Minibinder variants against a DUF6431 domain-containing protein

The target was a DUF6431 domain-containing protein from Pseudomonadota, and the sequence used may represent one domain of it.

Target sequence: MRRIVIGITSLEQHIEAVKTHPERYRPRCCPHCGIKVLWRHGHYERKAGRQLEQRSLNPVPICRYRCTGCQRTCSRLPECIAPRRWYDWSVQQEALKQRLKGCSEGLRADCGGPDERTVDRWWQWLKARGEVFEFHLRARFAELGRAAGFDAFWRRVFESMGLARAMAVLDHELSVP

Starting minibinder, 64 residues: PTLEEIIEMDEYDGSLALMDMFQAASPARKRRIMAEVDAQNEKGRLPGYQEMIKAMREVLRELQ

Modelled complex:
Amino acid sequence: MRRIVIGITSLEQHIEAVKTHPERYRPRCCPHCGIKVLWRHGHYERKAGRQLEQRSLNPVPICRYRCTGCQRTCSRLPECIAPRRWYDWSVQQEALKQRLKGCSEGLRADCGGPDERTVDRWWQWLKARGEVFEFHLRARFAELGRAAGFDAFWRRVFESMGLARAMAVLDHELSVP
Amino acid sequence: PTLEEIIEMDEYDGSLALMDMFQAASPARKRRIMAEVDAQNEKGRLPGYQEMIKAMREVLRELQ
Repeated sequence: MRRIVIGITSLEQHIEAVKTHPERYRPRCCPHCGIKVLWRHGHYERKAGRQLEQRSLNPVPICRYRCTGCQRTCSRLPECIAPRRWYDWSVQQEALKQRLKGCSEGLRADCGGPDERTVDRWWQWLKARGEVFEFHLRARFAELGRAAGFDAFWRRVFESMGLARAMAVLDHELSVP
Repeated sequence: PTLEEIIEMDEYDGSLALMDMFQAASPARKRRIMAEVDAQNEKGRLPGYQEMIKAMREVLRELQ
């Protein structure tokens, strides 16, 4: 079930979309029961990430919806927010790019960036899911072609669409962070 | 929400709720939340939360 709203690529765009097109965040049906429709149920505030620039709005409003059947609430988040991680996609992508080069640490991690154990968990997570993710991304994007192996594939993904977009696409049918 | 209520949610939405509760909490409250989470995790009630739990511990280490 899709939990990420593709195409909302900045916090500024998100703030504007919440004001002008809040329906973009409404799920087609309840993600819990799978059947019933959802009604608007206000907003809550979410810190978008630990490493966001001062120019980024943080926290930001998140639309909330309530199921007419089971009464549970749910939300969808914009592509620019990593829903279940403390660091945004750009921080994650840079750390993973350094691992692809054979480096274990980025030079810009000194101001509250992720420690080595966090980056290692992200790396191992991606490697463990590599086959499934590669299959689904290749099925949708011809430019990913026959990049040989894990390293070449993810370099091309980062160059062509970036981690945020790749995860938003994968979110359709797979569990992503 | 209480941790018990979070556990009864779908794991995706429960993760968002736990993350929000932890981020908003003072350092002292973060430690109490972590203790509660550790207790429930020991009982096997948080199978889908393992990455979140590790990240929470990292945040607490940074506060020392």

The site on the target was rich in arginine and made largely of loops, including the stretch from Pro83 to Tyr87. Strand residues such as Tyr44 and Cys74 and helical residues such as Arg121 and Trp122 also belonged to it. The starting binder faced this surface mainly with helices 2 and 4.

All structures and effects on binding described here were computed, and none was measured in an experiment. Each trial made one or two replacements in the best design so far, called the incumbent, and was compared with it.

Trial 1. E8D and D10N together made the modelled interaction much weaker. The binder's Glu8, in helix 1, had only grazed target Arg72, whereas Asp10, in a loop, had formed a salt bridge with target Arg3. The variant could not be placed reliably on the target. Losing the charge that paired with Arg3 was a plausible cause, although the two replacements were not tested separately.

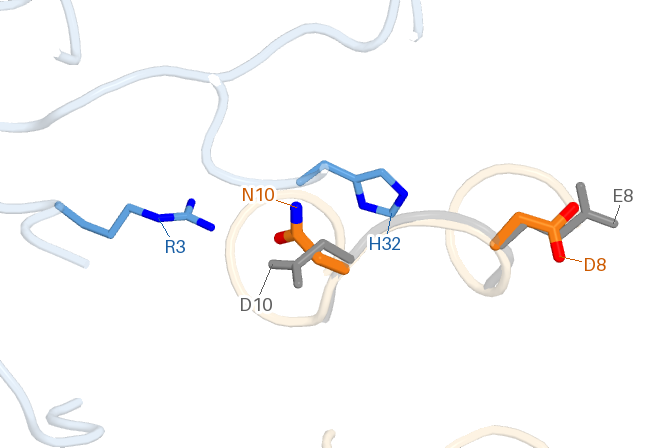
Close-up of D10N and E8D with target Arg3 and His32, showing old side chains in gray, new ones in orange and target residues in blue. Only one of the repeated predictions is pictured each time, with dashes for its possible hydrogen bonds; the text follows the consensus of the predictions, so the two can differ.

Trial 2. S15P with D20L was predicted to be strongly deleterious. Both positions lay in binder helix 2, where Ser15 had lightly touched target Arg84 and Asp20 had brushed target Glu45. No dependable binding mode emerged. Proline may have disturbed the helix, and leucine removed a negative charge facing a basic surface, so either could have been responsible.

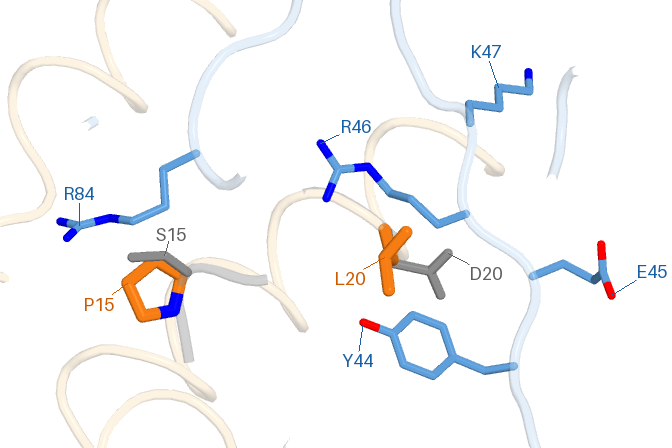
D20L and S15P with target Tyr44, Glu45, Arg46, Lys47 and Arg84.

Trial 3. With Q23L, the modelled interaction became far weaker. Gln23 of binder helix 2 had rested against target Lys47 and Trp86, and the leucine variant had no well-defined position on the target. Leucine is similar in size but cannot form side-chain hydrogen bonds, which suggested that polarity mattered beside the lysine.

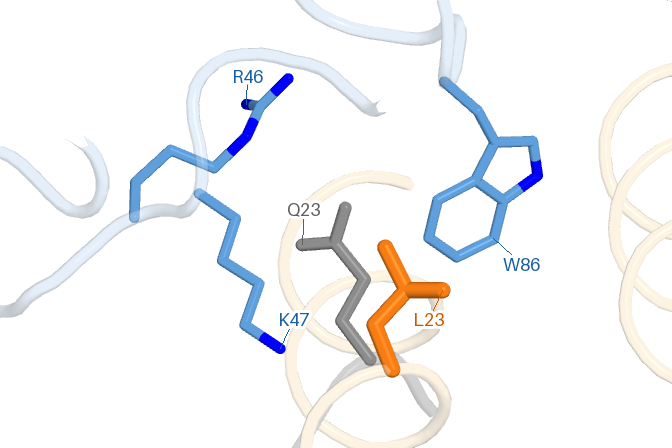
Q23L beside target Arg46, Lys47 and Trp86.

Trial 4. The pair E8N and F22Q was predicted to be highly deleterious. The binder's Phe22, in helix 2, had lain against target Trp86, while Glu8 had been marginal to the interface. The complex was too uncertain for new contacts to be read. Trading an aromatic ring for an amide beside tryptophan seemed the likelier problem, though it was not isolated.

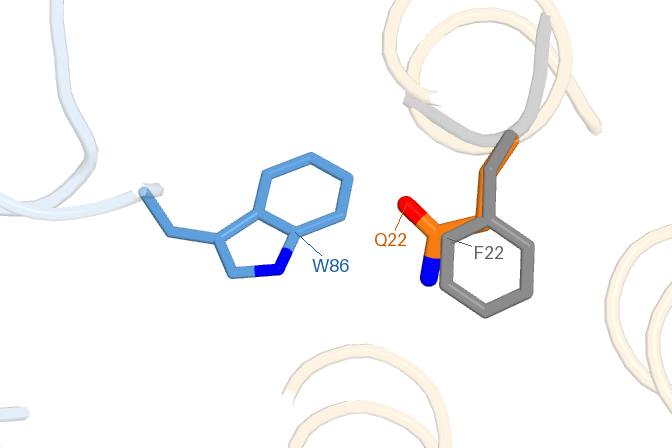
F22Q next to target Trp86.

Trial 5. L16K greatly weakened the modelled interaction. Leu16 of binder helix 2 had made a nonpolar contact with target Pro83, and no convincing arrangement was found with lysine there. A positive charge was probably hard to accommodate at a hydrophobic contact within an already basic site.

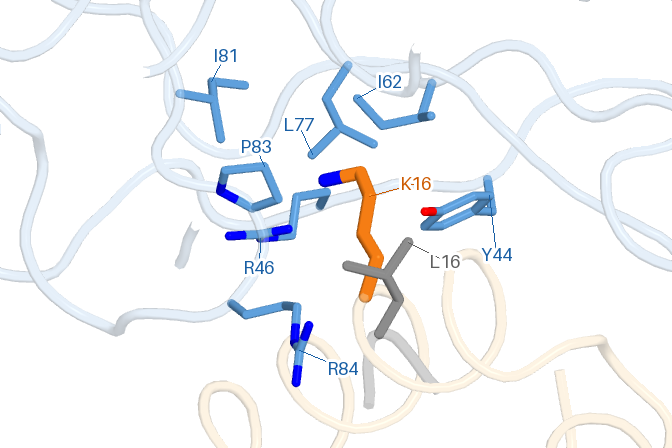
L16K among target Tyr44, Ile62, Leu77, Pro83 and their neighbours.

Trial 6. A55L was predicted to be deleterious by a wide margin. Ala55 of binder helix 4 had sat against target Trp86, and the variant lacked a reliable placement. Where a methyl group already reached the tryptophan, leucine probably had too little room. The starting design remained the incumbent.

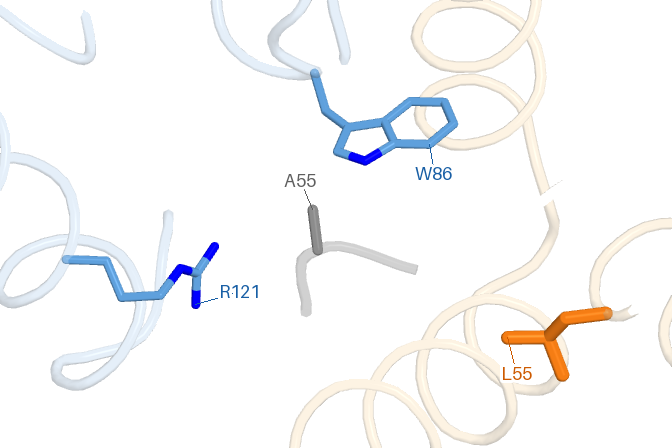
A55L with target Trp86 and Arg121.

Trial 7. K54A made the modelled interaction much stronger. Lys54 of binder helix 4 had pressed against target Arg121, whereas alanine hardly reached it. Both lysine and arginine are positively charged, so shortening the side chain probably relieved repulsion, crowding or both. A contact can evidently cost more than it contributes. K54A was carried forward.

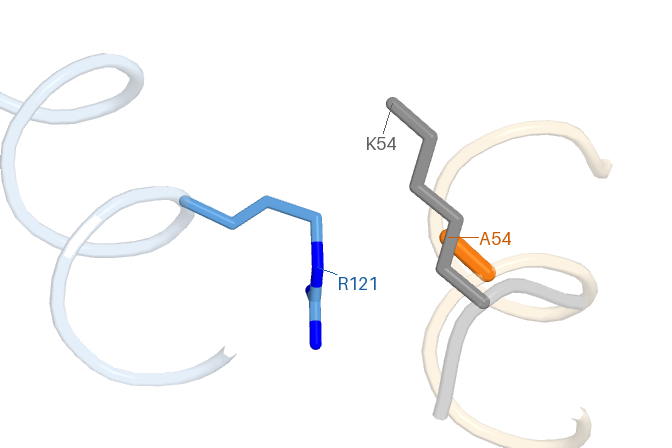
K54A beside target Arg121.

Trial 8. A55G was predicted to be beneficial. Glycine kept only a glancing contact with target Trp86, but other binder residues gained: the Met52 backbone hydrogen-bonded to Trp86, Glu51 hydrogen-bonded to target Trp122, and Tyr12 met target Pro83. Among the losses was a salt bridge from Glu51 to target Arg85. Glycine usually destabilizes helices, but here removing the methyl group may have let helix 4 settle more favorably around the tryptophan. A55G joined K54A in the incumbent.

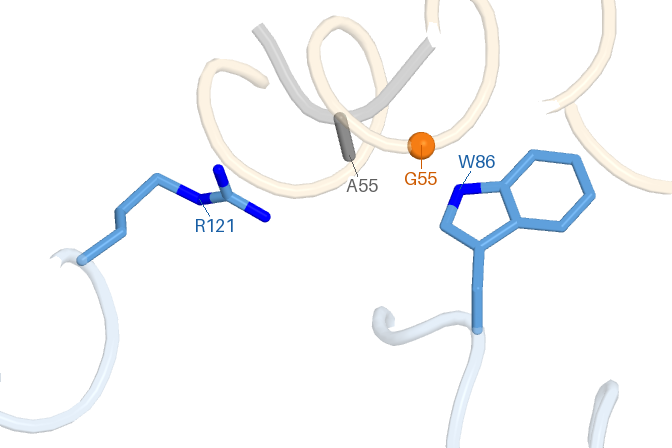
A55G with target Trp86 and Arg121.

Trial 9. S15W left the modelled interaction essentially unchanged. In the incumbent, Ser15 of helix 2 hydrogen-bonded to target Arg84. Tryptophan gave up that bond and spread across target Arg84, Arg85 and Trp86. The binder's Tyr12 and Asp13 gained hydrogen bonds to the target backbone, while its Phe22 and Gln23 lost contact with Trp86. Gains and losses apparently cancelled, and serine was retained.

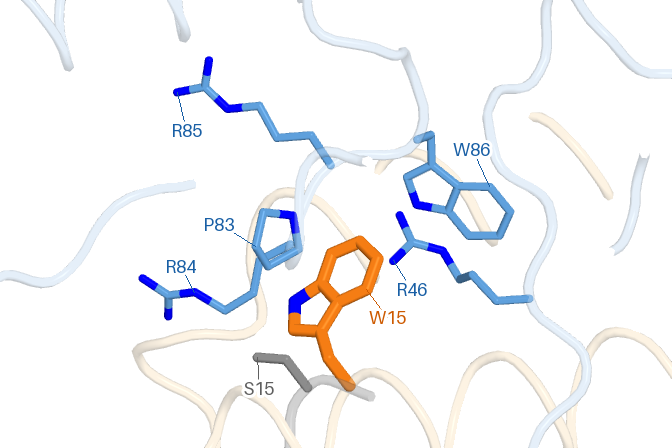
S15W with target Arg46, Pro83, Arg84, Arg85 and Trp86.

Trial 10. For G55W, the prediction was strongly deleterious. The binder's Gly55 had just skimmed target Trp86, and with the largest side chain in its place no trustworthy complex was obtained. As with leucine, the result pointed to a shortage of space on this face of helix 4.

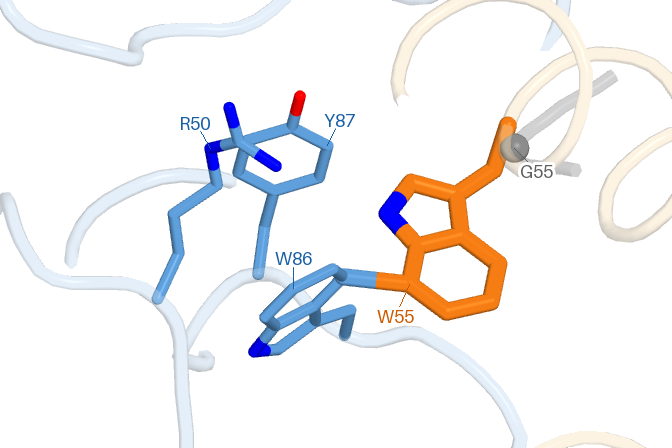
G55W with target Arg50, Trp86 and Tyr87.

Trial 11. Combining A54Y and G55I gave a far weaker modelled interaction. In the incumbent, Ala54 lay against target Arg121 and Gly55 sat near target Trp86, but the variant's placement was unresolved. Both replacements added bulk to helix 4 where trimming had helped, so crowding was a reasonable explanation, although neither could be blamed alone.

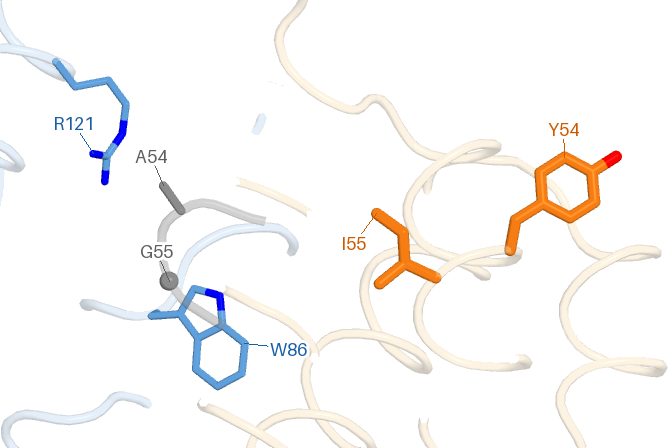
A54Y and G55I near target Trp86 and Arg121.

Trial 12. F22I with G55N was predicted to be deleterious. Ile22 in binder helix 2 still touched target Trp86, as phenylalanine had, and Asn55 in helix 4 formed a new hydrogen bond to target Arg121. However, the binder's Glu51 lost both its salt bridge with Arg121 and its hydrogen bond to target Trp122. The new bond may have displaced more useful ones, though the missing aromatic ring could also have contributed. Neither replacement was kept.

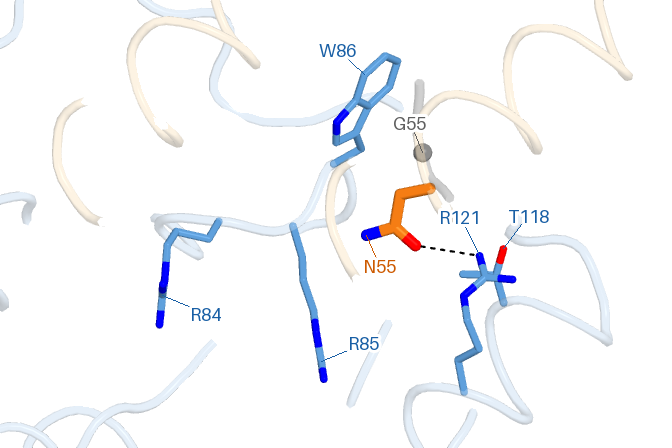
G55N with target Arg84, Arg85, Trp86, Thr118 and Arg121.

Trial 13. E58H was predicted to be neutral. Glu58 of binder helix 4 had hydrogen-bonded to target Tyr87 while lying close to the like charge of target Asp115. Histidine leaned on target Arg50 instead, and elsewhere the binder's Asp20 gained a salt bridge with target Arg64. Giving up a hydrogen bond along with a likely repulsion may have been an even exchange. Glu58 stayed.

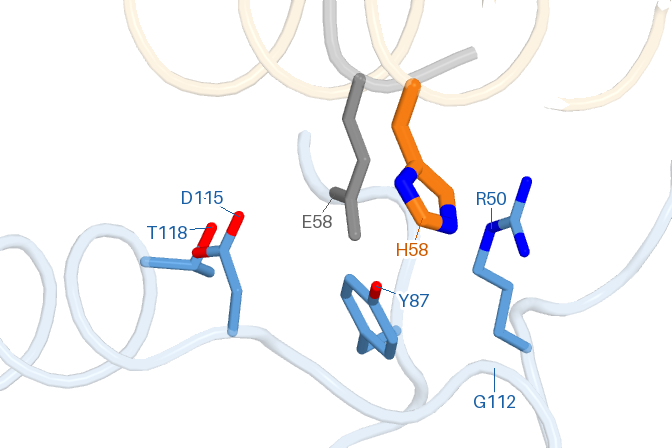
E58H with target Arg50, Tyr87, Asp115 and Thr118.

Trial 14. After G55I and E62Q, the modelled interaction was much weaker. In binder helix 4, Glu62 had formed a salt bridge with target Arg50, which neutral glutamine could not preserve, and isoleucine put a branched side chain near target Trp86. No reliable binding geometry remained. Since bulk at position 55 could have explained the result alone, the trial said little about Glu62.

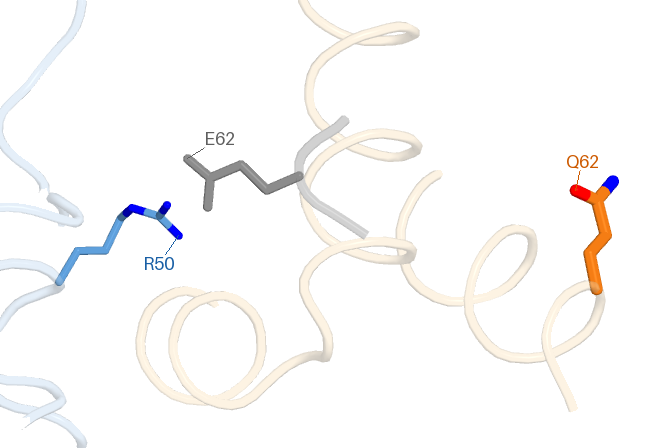
E62Q beside target Arg50.

Trial 15. M19R and E51R were together predicted to be severely deleterious. Met19 of binder helix 2 had nestled against target Arg85 and Trp86. Glu51 of helix 4 had touched Arg85, paired with target Arg121 and hydrogen-bonded to target Trp122. The variant could not be positioned with confidence. Repulsion from the target's arginines was a likely cause, but each replacement's share was unknown.

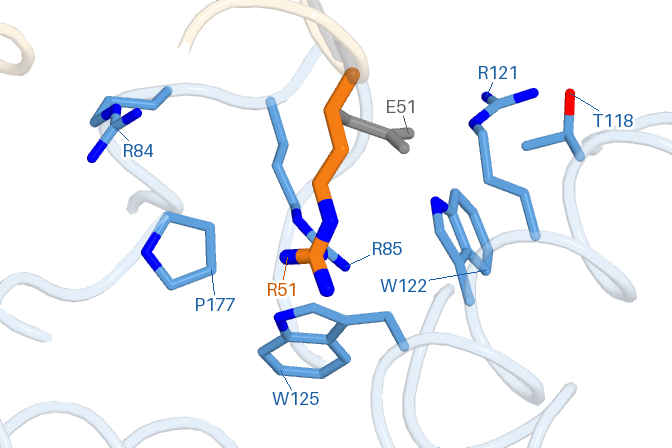
E51R among target Arg84, Arg85, Arg121, Trp122 and nearby residues.

Trial 16. E8A with E51D made the modelled interaction stronger. Position 8 in binder helix 1 had no steady target contact before or after. In helix 4, Asp51 preserved the glutamate's links to target Arg121 and Trp122 and added a salt bridge with target Arg85. The binder's Asp13 also exchanged a hydrogen bond to target His32 for one to the backbone of target Ser75. The shorter acid may have fitted better between the two arginines, although its effect was not separated from that of E8A. Both replacements were carried forward.

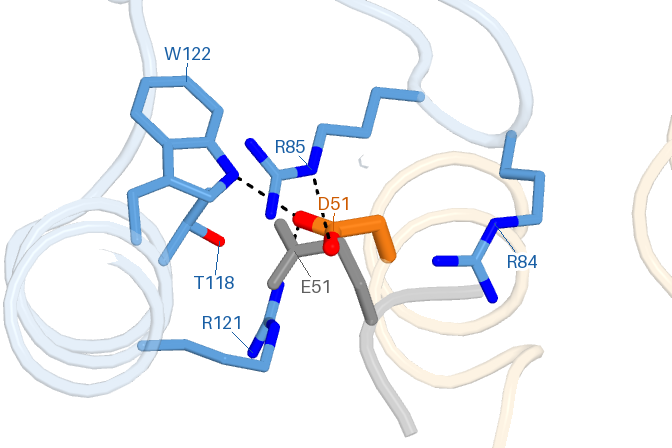
E51D with target Arg84, Arg85, Thr118, Arg121 and Trp122.

Trial 17. D13W made no appreciable difference to the modelled interaction. Asp13 of binder helix 2 had formed a salt bridge with target Arg3, touched target Cys74 and hydrogen-bonded to the backbone of target Ser75. Tryptophan instead lay across target Met1, Arg3, Pro31, His32 and Cys74, and the binder's Asp10 lost its own salt bridge with Arg3. Broader packing seemingly compensated for the lost polar bonds, and the incumbent was unchanged.

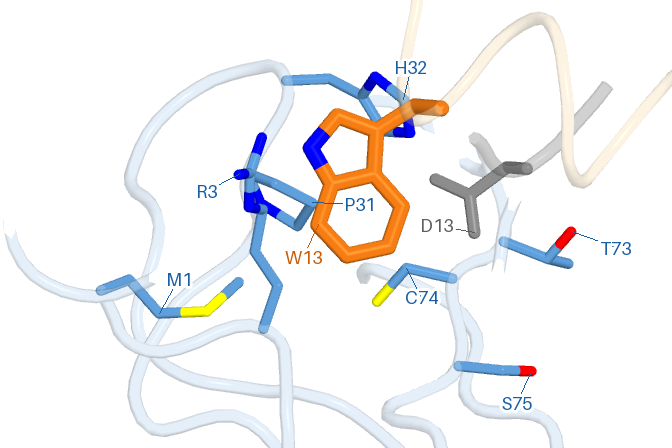
D13W with target Met1, Arg3, Pro31, His32, Cys74 and Ser75.

The best design overall was that of trial 16, carrying E8A, E51D, K54A and A55G. Its modelled interaction was much stronger than that of the start, and its interface was predicted with confidence.

Final sequence: PTLEEIIAMDEYDGSLALMDMFQAASPARKRRIMAEVDAQNEKGRLPGYQDMIAGMREVLRELQ

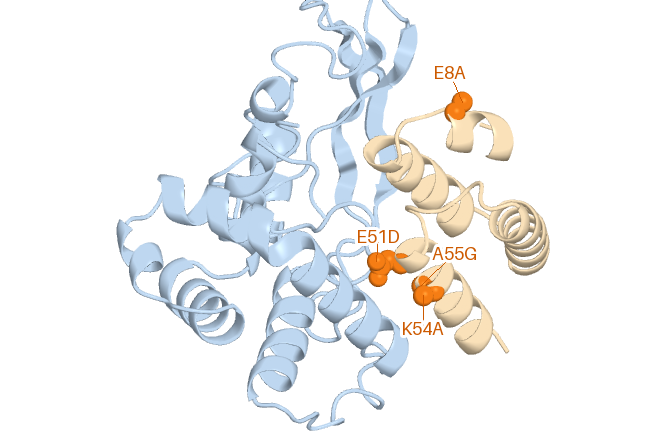
The whole final complex, with the target in pale blue, the binder in pale orange and side chains that differ from the start as orange spheres.

The predictions favored a binder that surrounded target Trp86 with nonpolar side chains, here Met19, Phe22, Met52, Met56 and Val59, and left room beside it with glycine at position 55. Along binder helix 2, they preferred hydrophobic Leu16, which finally lay against target Tyr44 and Ile62, and polar Gln23, which hydrogen-bonded to the backbone of target Lys47.

Around this core, the favored design met the target's arginines with acids: Asp51 for Arg85 and Arg121, Asp10 and Asp13 for Arg3, Glu11 for Arg84, and Glu58 and Glu62 for Arg50. Some binder positions were flexible, since tryptophan at 13 or 15 and histidine at 58 were predicted to be neutral. The predictions argued most clearly against bulk at binder position 55, lysine at 16 or 54, and leucine at 23. Paired replacements gave less certain warnings against proline in helix 2, loss of the charge at 10, a polar residue at 22, and arginine at 19 or 51.